# An antibody Fv against holo-[acyl-carrier-protein] synthase

The site on holo-[acyl-carrier-protein] synthase posed a problem of mixed chemistry. Acidic, basic and hydroxyl-bearing side chains lay among exposed leucine, methionine and tyrosine residues, so a binder had to cover nonpolar surface while compensating polar groups for the water they lost.

Target sequence: MIGVDIIKISRVYNLQDDFPERILSSDEYKRYLSFEDEENKARFLATRWASKEAYVKASGNKTIDFRKISVMSDESGRPHLYVNGKECGEVSLSHDGYAIAVVLIKE

Starting Fv: VH: EVQLQESGPSLVKPSQTLSLTCSVTGDSKSANSASWIRKFPGNKLEYMGYINLPGNKFYHPSLKSRISITRDTSKNQHYLQLSSVTTEDTATYYCANSNLEYWGEGTLVTVSA VL: DIVLTQSPATLSVTPGDSVSLSCRASQSVRLLLHWYQQKSHESPRLLIKYANKLASGIPSRFSGSGSGTDFTLSINSVETEDFGMYFCQQMYKLPYTFGGGTKLEIK

A model of the two together, with the target as the first chain:
């Protein structure tokens, strides 16, 4: 099952101040706050938001708490998707004014 | 939510390797990342290192040659090894999740001849 | 390493008093500063995360403020269960570091 989502990065500037806390996992939120540059913060938030939407589309799990989904990069910079701490499927991210995420869930 | 519990020996001789296990349980098992912290006599806390969700590691520079943090994700366990211990390694050892939101109960390890 | 200096080292109060505990960082940690309580024979308990956000299950008499290098933990109307050690901790730069603690004790 494949899910895809796209988020205009500029949308994150118009969200409620608590939005990152409501959607980012604990590990993602720490990474988000560590960025000094607002553009990098915006891109990080938008890509993780898109990833979680793509996961919902791929899994059909419309009620999952987004904070239980983590998209974290390994040492090579490759992103990995985790649900409740367990690696789940595959994810790929790209951005250029928009953030796009593709999630592939194996049976 | 998440519950952490340290286990291992309470007494270790100088020059030996200290080995501790952190077992993670609870309603959410999303905490497959771990941090290790120790508290010395006199209430000084030291962050020892971590292993994060993808498996990236950090070790405190003063411990870098002696410390190993590993995990077994199938068992929801994390492991601390500290080699070549001295009496200065006597402390209460804690495991916690990567962001130090949930801590284990701690285990006192005494290094004594 | 970023040094966190807590003051005072000991604070003697009567239940019902309101108090403020100080944590000063040797360089900016932005908002990535946390406060913990540790009672005798217990593990640390997270009180305040990211300088000013109340952790889950923590009474509203606890609050945090500050950013950069100067941070304050406030306890409005101290209760008998509040006595113990209080630590600040930064997660901005590795290695993460803790303050030396403030002991809150009954007068």

All structures and effects on binding were computed from models of the complex, and none was measured. Binder residues carry H: for the heavy chain or L: for the light chain, and target residues have no prefix. Numbering runs sequentially along each chain, not by an antibody scheme. Each mutant was made from, and compared with, the parent sequence, meaning the best design up to that point.

## The light-chain edge

Alanine in place of L:Lys53 scored far below the parent sequence. This CDR-L2 lysine had lain against Glu21 and formed a salt bridge with it, which a methyl group cannot do. The mutant could not be placed reliably on the target, so loss of the charge pair was only the likely explanation. Lysine was retained.

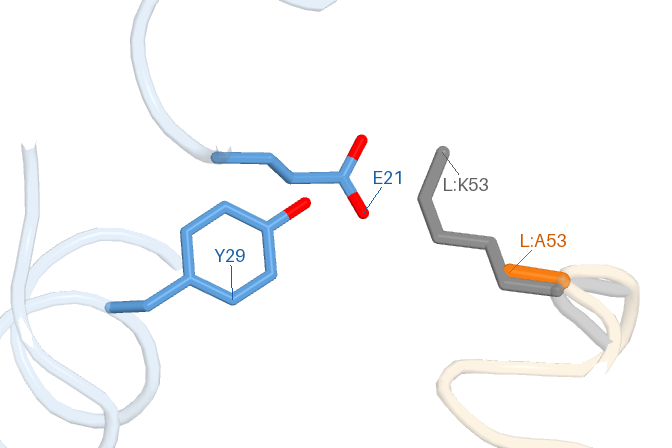
Alanine (orange) in place of L:Lys53 (gray), overlaid on the parent pose, with target residues Glu21 and Tyr29 in blue. Dashes in these pictures mark polar contacts in a single prediction; the text follows the consensus of the predictions, so the two can differ.

Leucine in place of L:Tyr92 was predicted to stabilize the complex and was carried forward. The CDR-L3 tyrosine had donated a hydrogen bond to Glu36, whereas leucine only grazed Ser34. Nearby, L:Arg30 gained a hydrogen bond to the Ser34 backbone and no longer sat close to the positive charge of Lys41. The benefit may therefore have come through this neighboring arginine.

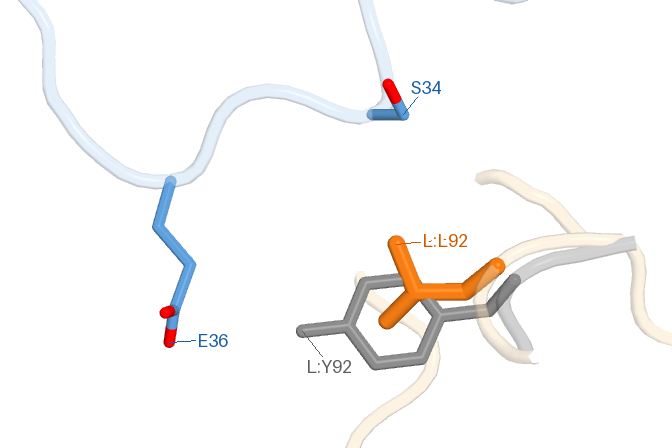
Leucine in place of L:Tyr92, with Ser34 and Glu36.

## CDR-H1 and CDR-H2

With glutamate in place of H:Ser28, the mutant scored above the parent sequence and replaced it. The CDR-H1 serine had made marginal contact with Asn84, and glutamate found no consistent partner. The contacts did not explain the gain.

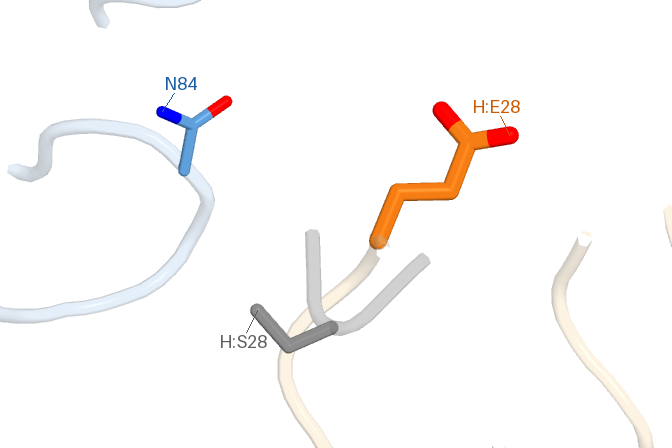
Glutamate in place of H:Ser28, with Asn84.

Threonine in place of H:Pro54 was predicted to destabilize the complex severely. The proline ring in CDR-H2 had rested on Met72, Ser73, Asp74 and Tyr82, and the mutant yielded no dependable binding geometry. Proline both offers a compact nonpolar surface and restricts the backbone, and either property may have been missed.

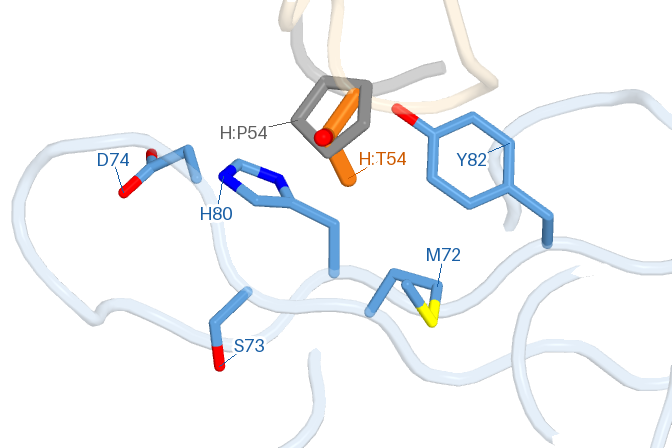
Threonine in place of H:Pro54, with Met72, Ser73, Asp74, His80 and Tyr82.

Glycine in place of the adjacent H:Leu53 also scored far below the parent sequence. Leucine had covered Tyr82 and Gly85, and without it the position of the Fv was uncertain. Removing the side chain probably sacrificed that packing and may have loosened the loop. Neither CDR-H2 substitution was kept.

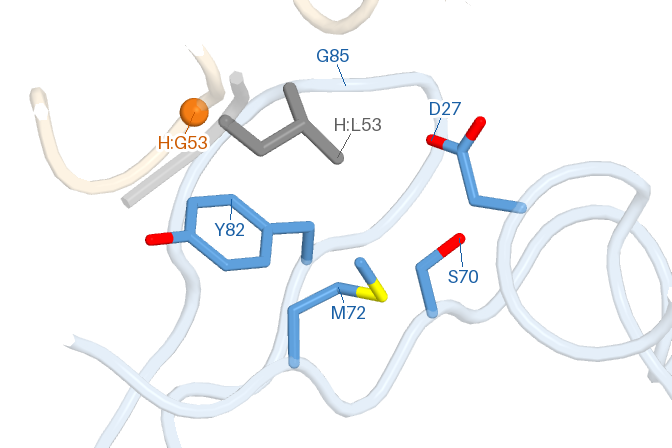
Glycine in place of H:Leu53, overlaid on the parent pose, with Met72, Tyr82 and Gly85.

## Across the helical face and neighboring strands

Asparagine in place of both L:Tyr50 and L:Leu92 produced a large predicted destabilization and was discarded. The CDR-L2 tyrosine had spanned Tyr29, Lys30 and Leu33, while its replacement offered a hydrogen bond to Tyr29. L:Leu92, which by now lay against Ser34, gave way to an asparagine that skimmed Glu36.

Elsewhere, H:Asn99 lost its hydrogen bonds to Asp27 and the Ser26 backbone, and L:Met91 lost its bond to Lys30. H:Ser33 gained a bond to Asp27, but H:Lys29 approached the like charge of Arg67. Lost nonpolar coverage may have shifted the whole interface, although neither substitution could be blamed alone.

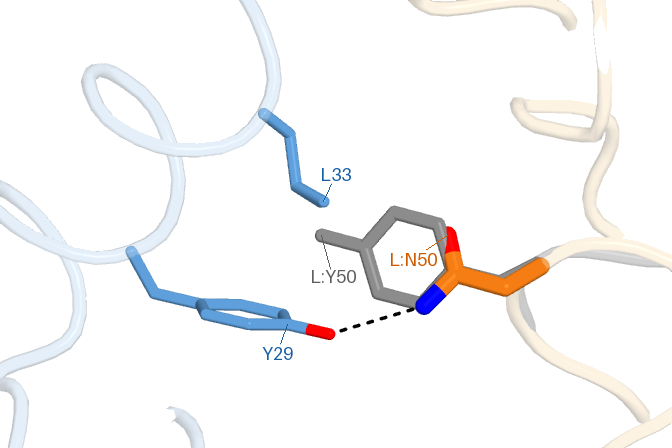
Asparagine in place of L:Tyr50, with Tyr29 and Leu33 and the parent binder overlaid on the mutant pose.

Methionine in place of H:Lys29 scored above the parent sequence and was adopted. The CDR-H1 lysine had only brushed Ser26, whereas methionine settled against Asn84. An uncharged side chain is cheaper to remove from water, which plausibly favored this contact.

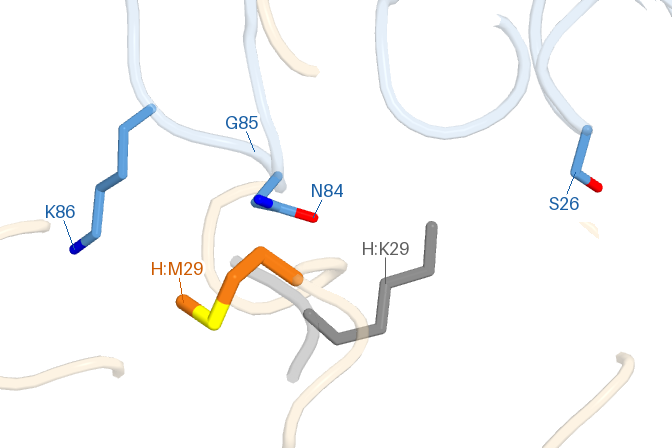
Methionine in place of H:Lys29, with Ser26, Asn84, Gly85 and Lys86.

A mutant combining leucine in place of H:Pro54 with tyrosine in place of L:Met91 scored far below the parent sequence. Leucine kept Met72 and Tyr82 and reached His80, but left Ser73 and Asp74. In CDR-L3, tyrosine still lay against Lys30, without the hydrogen bond that the methionine backbone had accepted from it. H:Asn56 also lost its packing with Glu75, and CDR-H3 lost hydrogen bonds to Ser26. A new salt bridge between L:Arg30 and Glu36 evidently did not compensate. The bulkier pair may have disturbed the fit, but their effects were not separated.

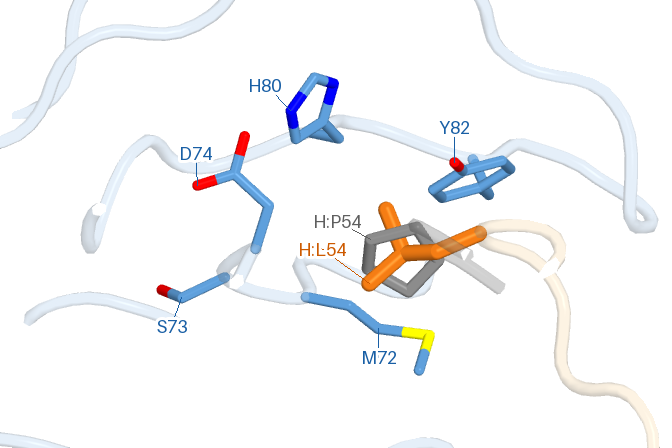
Leucine in place of H:Pro54, with Met72, Ser73, Asp74, His80 and Tyr82.

## The heavy chain around Tyr82 and Asp27

Tyrosine in place of H:Phe58 scored about level with the parent sequence and was not retained. Neither ring engaged the target persistently from this CDR-H2 position, so the added hydroxyl apparently had nothing to contribute.

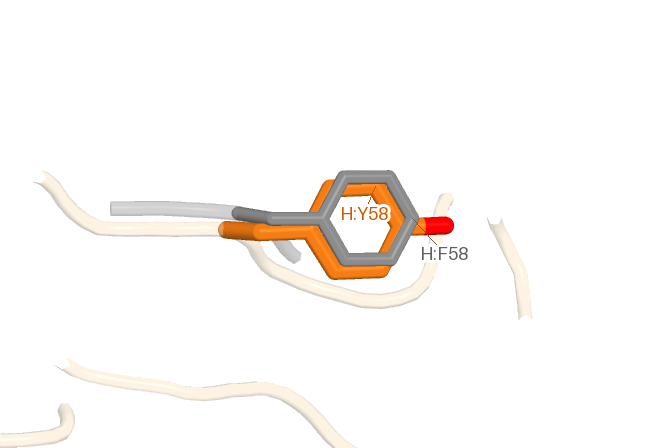
Tyrosine in place of H:Phe58, with no target residue near enough to draw.

Phenylalanine in place of H:Leu53 was predicted to destabilize the complex. It preserved the contacts with Tyr82 and Gly85, extended to Ser70 and Met72, and added a hydrogen bond from its backbone to Tyr82. These gains did not account for the result. Taken with the glycine mutant, it suggested that the size and shape of leucine suited this position, and leucine stayed.

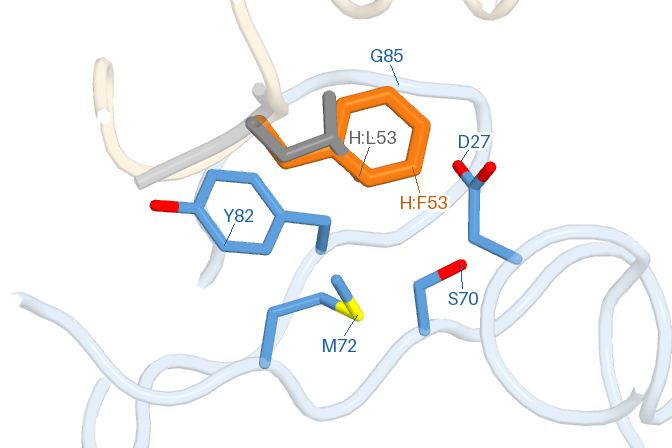
Phenylalanine in place of H:Leu53, with Ser70, Met72, Tyr82 and Gly85.

With aspartate in place of H:Ser33, the design fell below the parent sequence. The CDR-H1 serine had sat just within reach of Asp27, so the substitution brought negative charges together. Their repulsion may also explain why H:Glu101 lost its hydrogen bond to Ser26, and why Lys30 lost both its packing with L:Leu32 and its bond to the L:Met91 backbone.

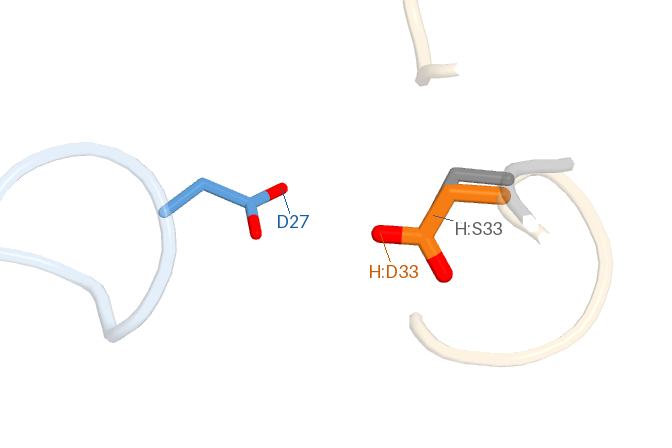
Aspartate in place of H:Ser33, with Asp27.

Alanine in place of H:Pro54 scored below the parent sequence. It faced the same Met72, Ser73, Asp74 and Tyr82 surface, but met it only lightly. As even this small nonpolar replacement fell short, the shape or rigidity of the proline ring appeared to matter.

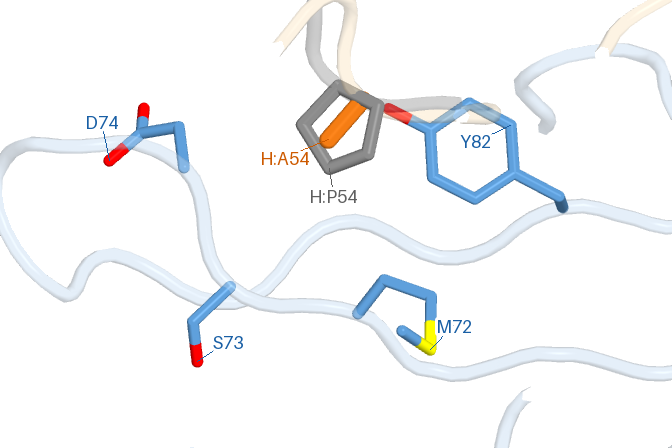
Alanine in place of H:Pro54, with Met72, Ser73, Asp74 and Tyr82.

Aspartate in place of H:Asn99, in CDR-H3, destabilized the modelled complex and was set aside. Asparagine had formed hydrogen bonds with Asp27 and with the side chain and backbone of Ser26. Aspartate kept only the Ser26 side chain, and H:Met29, H:Glu101 and L:Leu32 lost contacts as well. A carboxylate cannot donate hydrogen bonds as an amide does, and it probably repelled Asp27.

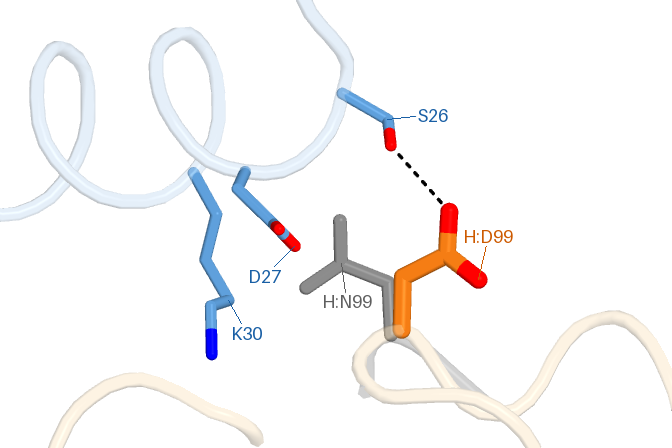
Aspartate in place of H:Asn99, with Ser26, Asp27 and Lys30.

## The CDR1 loops

Glycine in place of H:Asn32, together with lysine in place of L:Arg30, left predicted stability essentially unchanged, and the parent sequence stood. Glycine gave up the asparagine's hydrogen bond to the Gly85 backbone and scarcely reached that residue. Arginine had bonded to the Ser34 backbone and leaned on Glu36, while lysine bonded to the Phe35 backbone. Either both substitutions were tolerated or their effects cancelled.

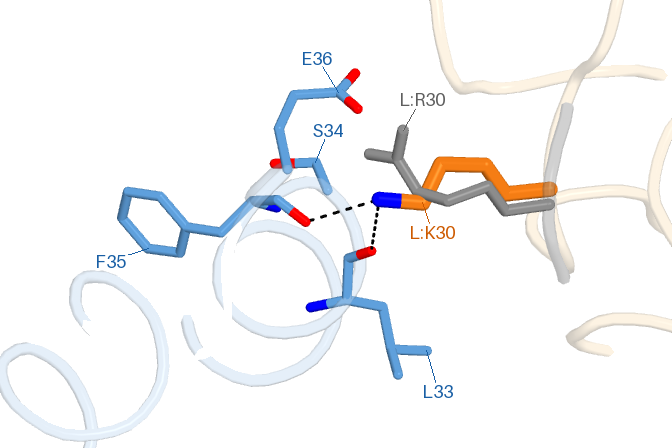
Lysine in place of L:Arg30, with Leu33, Ser34, Phe35 and Glu36.

Histidine in place of H:Ser30 and tyrosine in place of H:Ala31 together scored above the parent sequence, and both were carried forward. Neither original residue had a lasting target contact. Histidine made glancing contact with Ser26, and tyrosine found no regular partner. L:Leu32 gained packing against Ser34, while H:Asn99 and H:Glu101 lost hydrogen bonds to the Ser26 side chain. These changes gave no clear explanation, and the gain could not be assigned to either substitution.

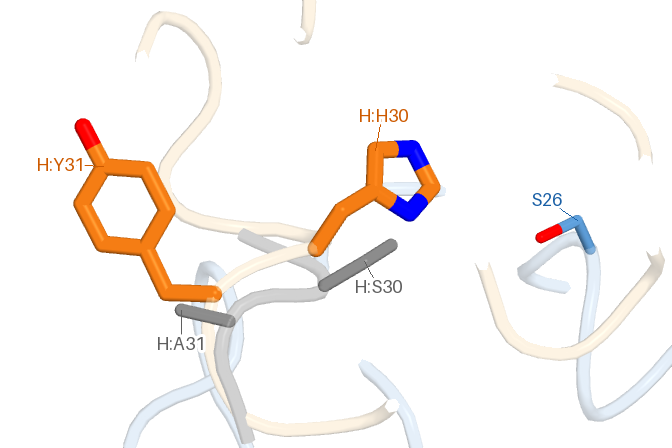
Histidine in place of H:Ser30 and tyrosine in place of H:Ala31, with Ser26.

Leucine in place of H:Met29 scored on a par with the parent sequence, so methionine remained. Methionine now reached Lys68 as well as Asn84, and leucine kept only Asn84. H:Glu28 came to rest on Asn84 and H:Asn99 regained its Ser26 side-chain bond, while L:Leu32 left Ser34. Either aliphatic residue seemed adequate here.

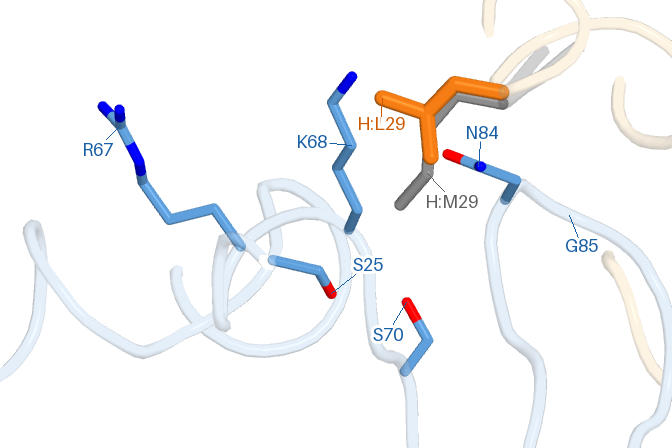
Leucine in place of H:Met29, with Arg67, Lys68, Asn84 and Gly85.

Tyrosine in place of H:Met29, paired with glycine in place of H:His30, was predicted to destabilize the complex and was not kept. Tyrosine held Asn84 but not Lys68, and glycine lay loosely by Asn84 and Gly85, whereas histidine had been near Ser26. H:Asn99 and H:Glu101 recovered their bonds to Ser26, and L:Leu32 lost Ser34. Aromatic bulk or added loop flexibility could have been responsible.

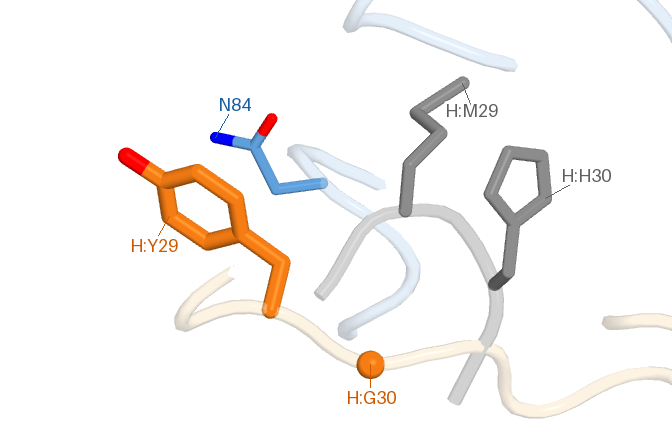
Tyrosine in place of H:Met29 and glycine in place of H:His30, with Asn84 and the parent binder overlaid on the mutant pose.

## The interface as a whole

The best design differed from the start by H:Glu28, H:Met29, H:His30, H:Tyr31 and L:Leu92. It scored far above the starting Fv, and its interface was predicted with confidence.

Final Fv: VH: EVQLQESGPSLVKPSQTLSLTCSVTGDEMHYNSASWIRKFPGNKLEYMGYINLPGNKFYHPSLKSRISITRDTSKNQHYLQLSSVTTEDTATYYCANSNLEYWGEGTLVTVSA VL: DIVLTQSPATLSVTPGDSVSLSCRASQSVRLLLHWYQQKSHESPRLLIKYANKLASGIPSRFSGSGSGTDFTLSINSVETEDFGMYFCQQMLKLPYTFGGGTKLEIK

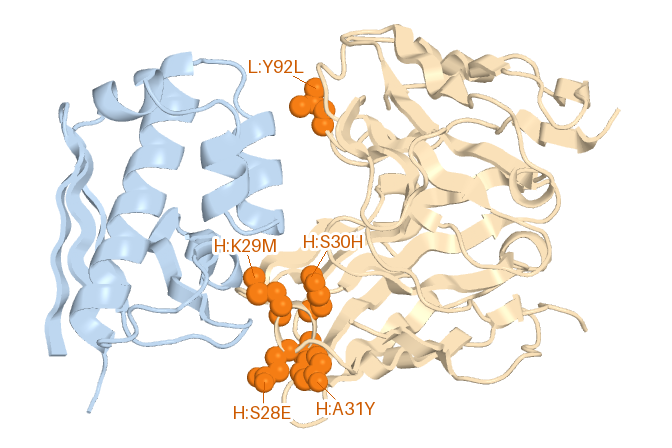
The final complex, with the target in pale blue, the binder in pale orange and side chains that differ from the start as orange spheres.

The predictions favored close-fitting nonpolar residues over Met72 and Tyr82, specifically H:Leu53 and H:Pro54, and the positive charge of L:Lys53 opposite Glu21. Near Asp27 they favored neutral polar side chains, as in H:Ser33 and H:Asn99. Methionine or leucine at H:29 suited Asn84, and leucine was preferred to tyrosine at L:92 beside Ser34. L:Tyr50 and L:Met91 covered the helix around Lys30, although each was changed only alongside another substitution, and H:His30 and H:Tyr31 were supported only as a pair.

The predictions disfavored carboxylates beside Asp27, removal of the Glu21 salt bridge, replacement of the CDR-H2 proline, and either glycine or phenylalanine at H:53. Extra contacts alone were a poor guide, and the models appeared instead to favor side chains that matched the local shape and charge.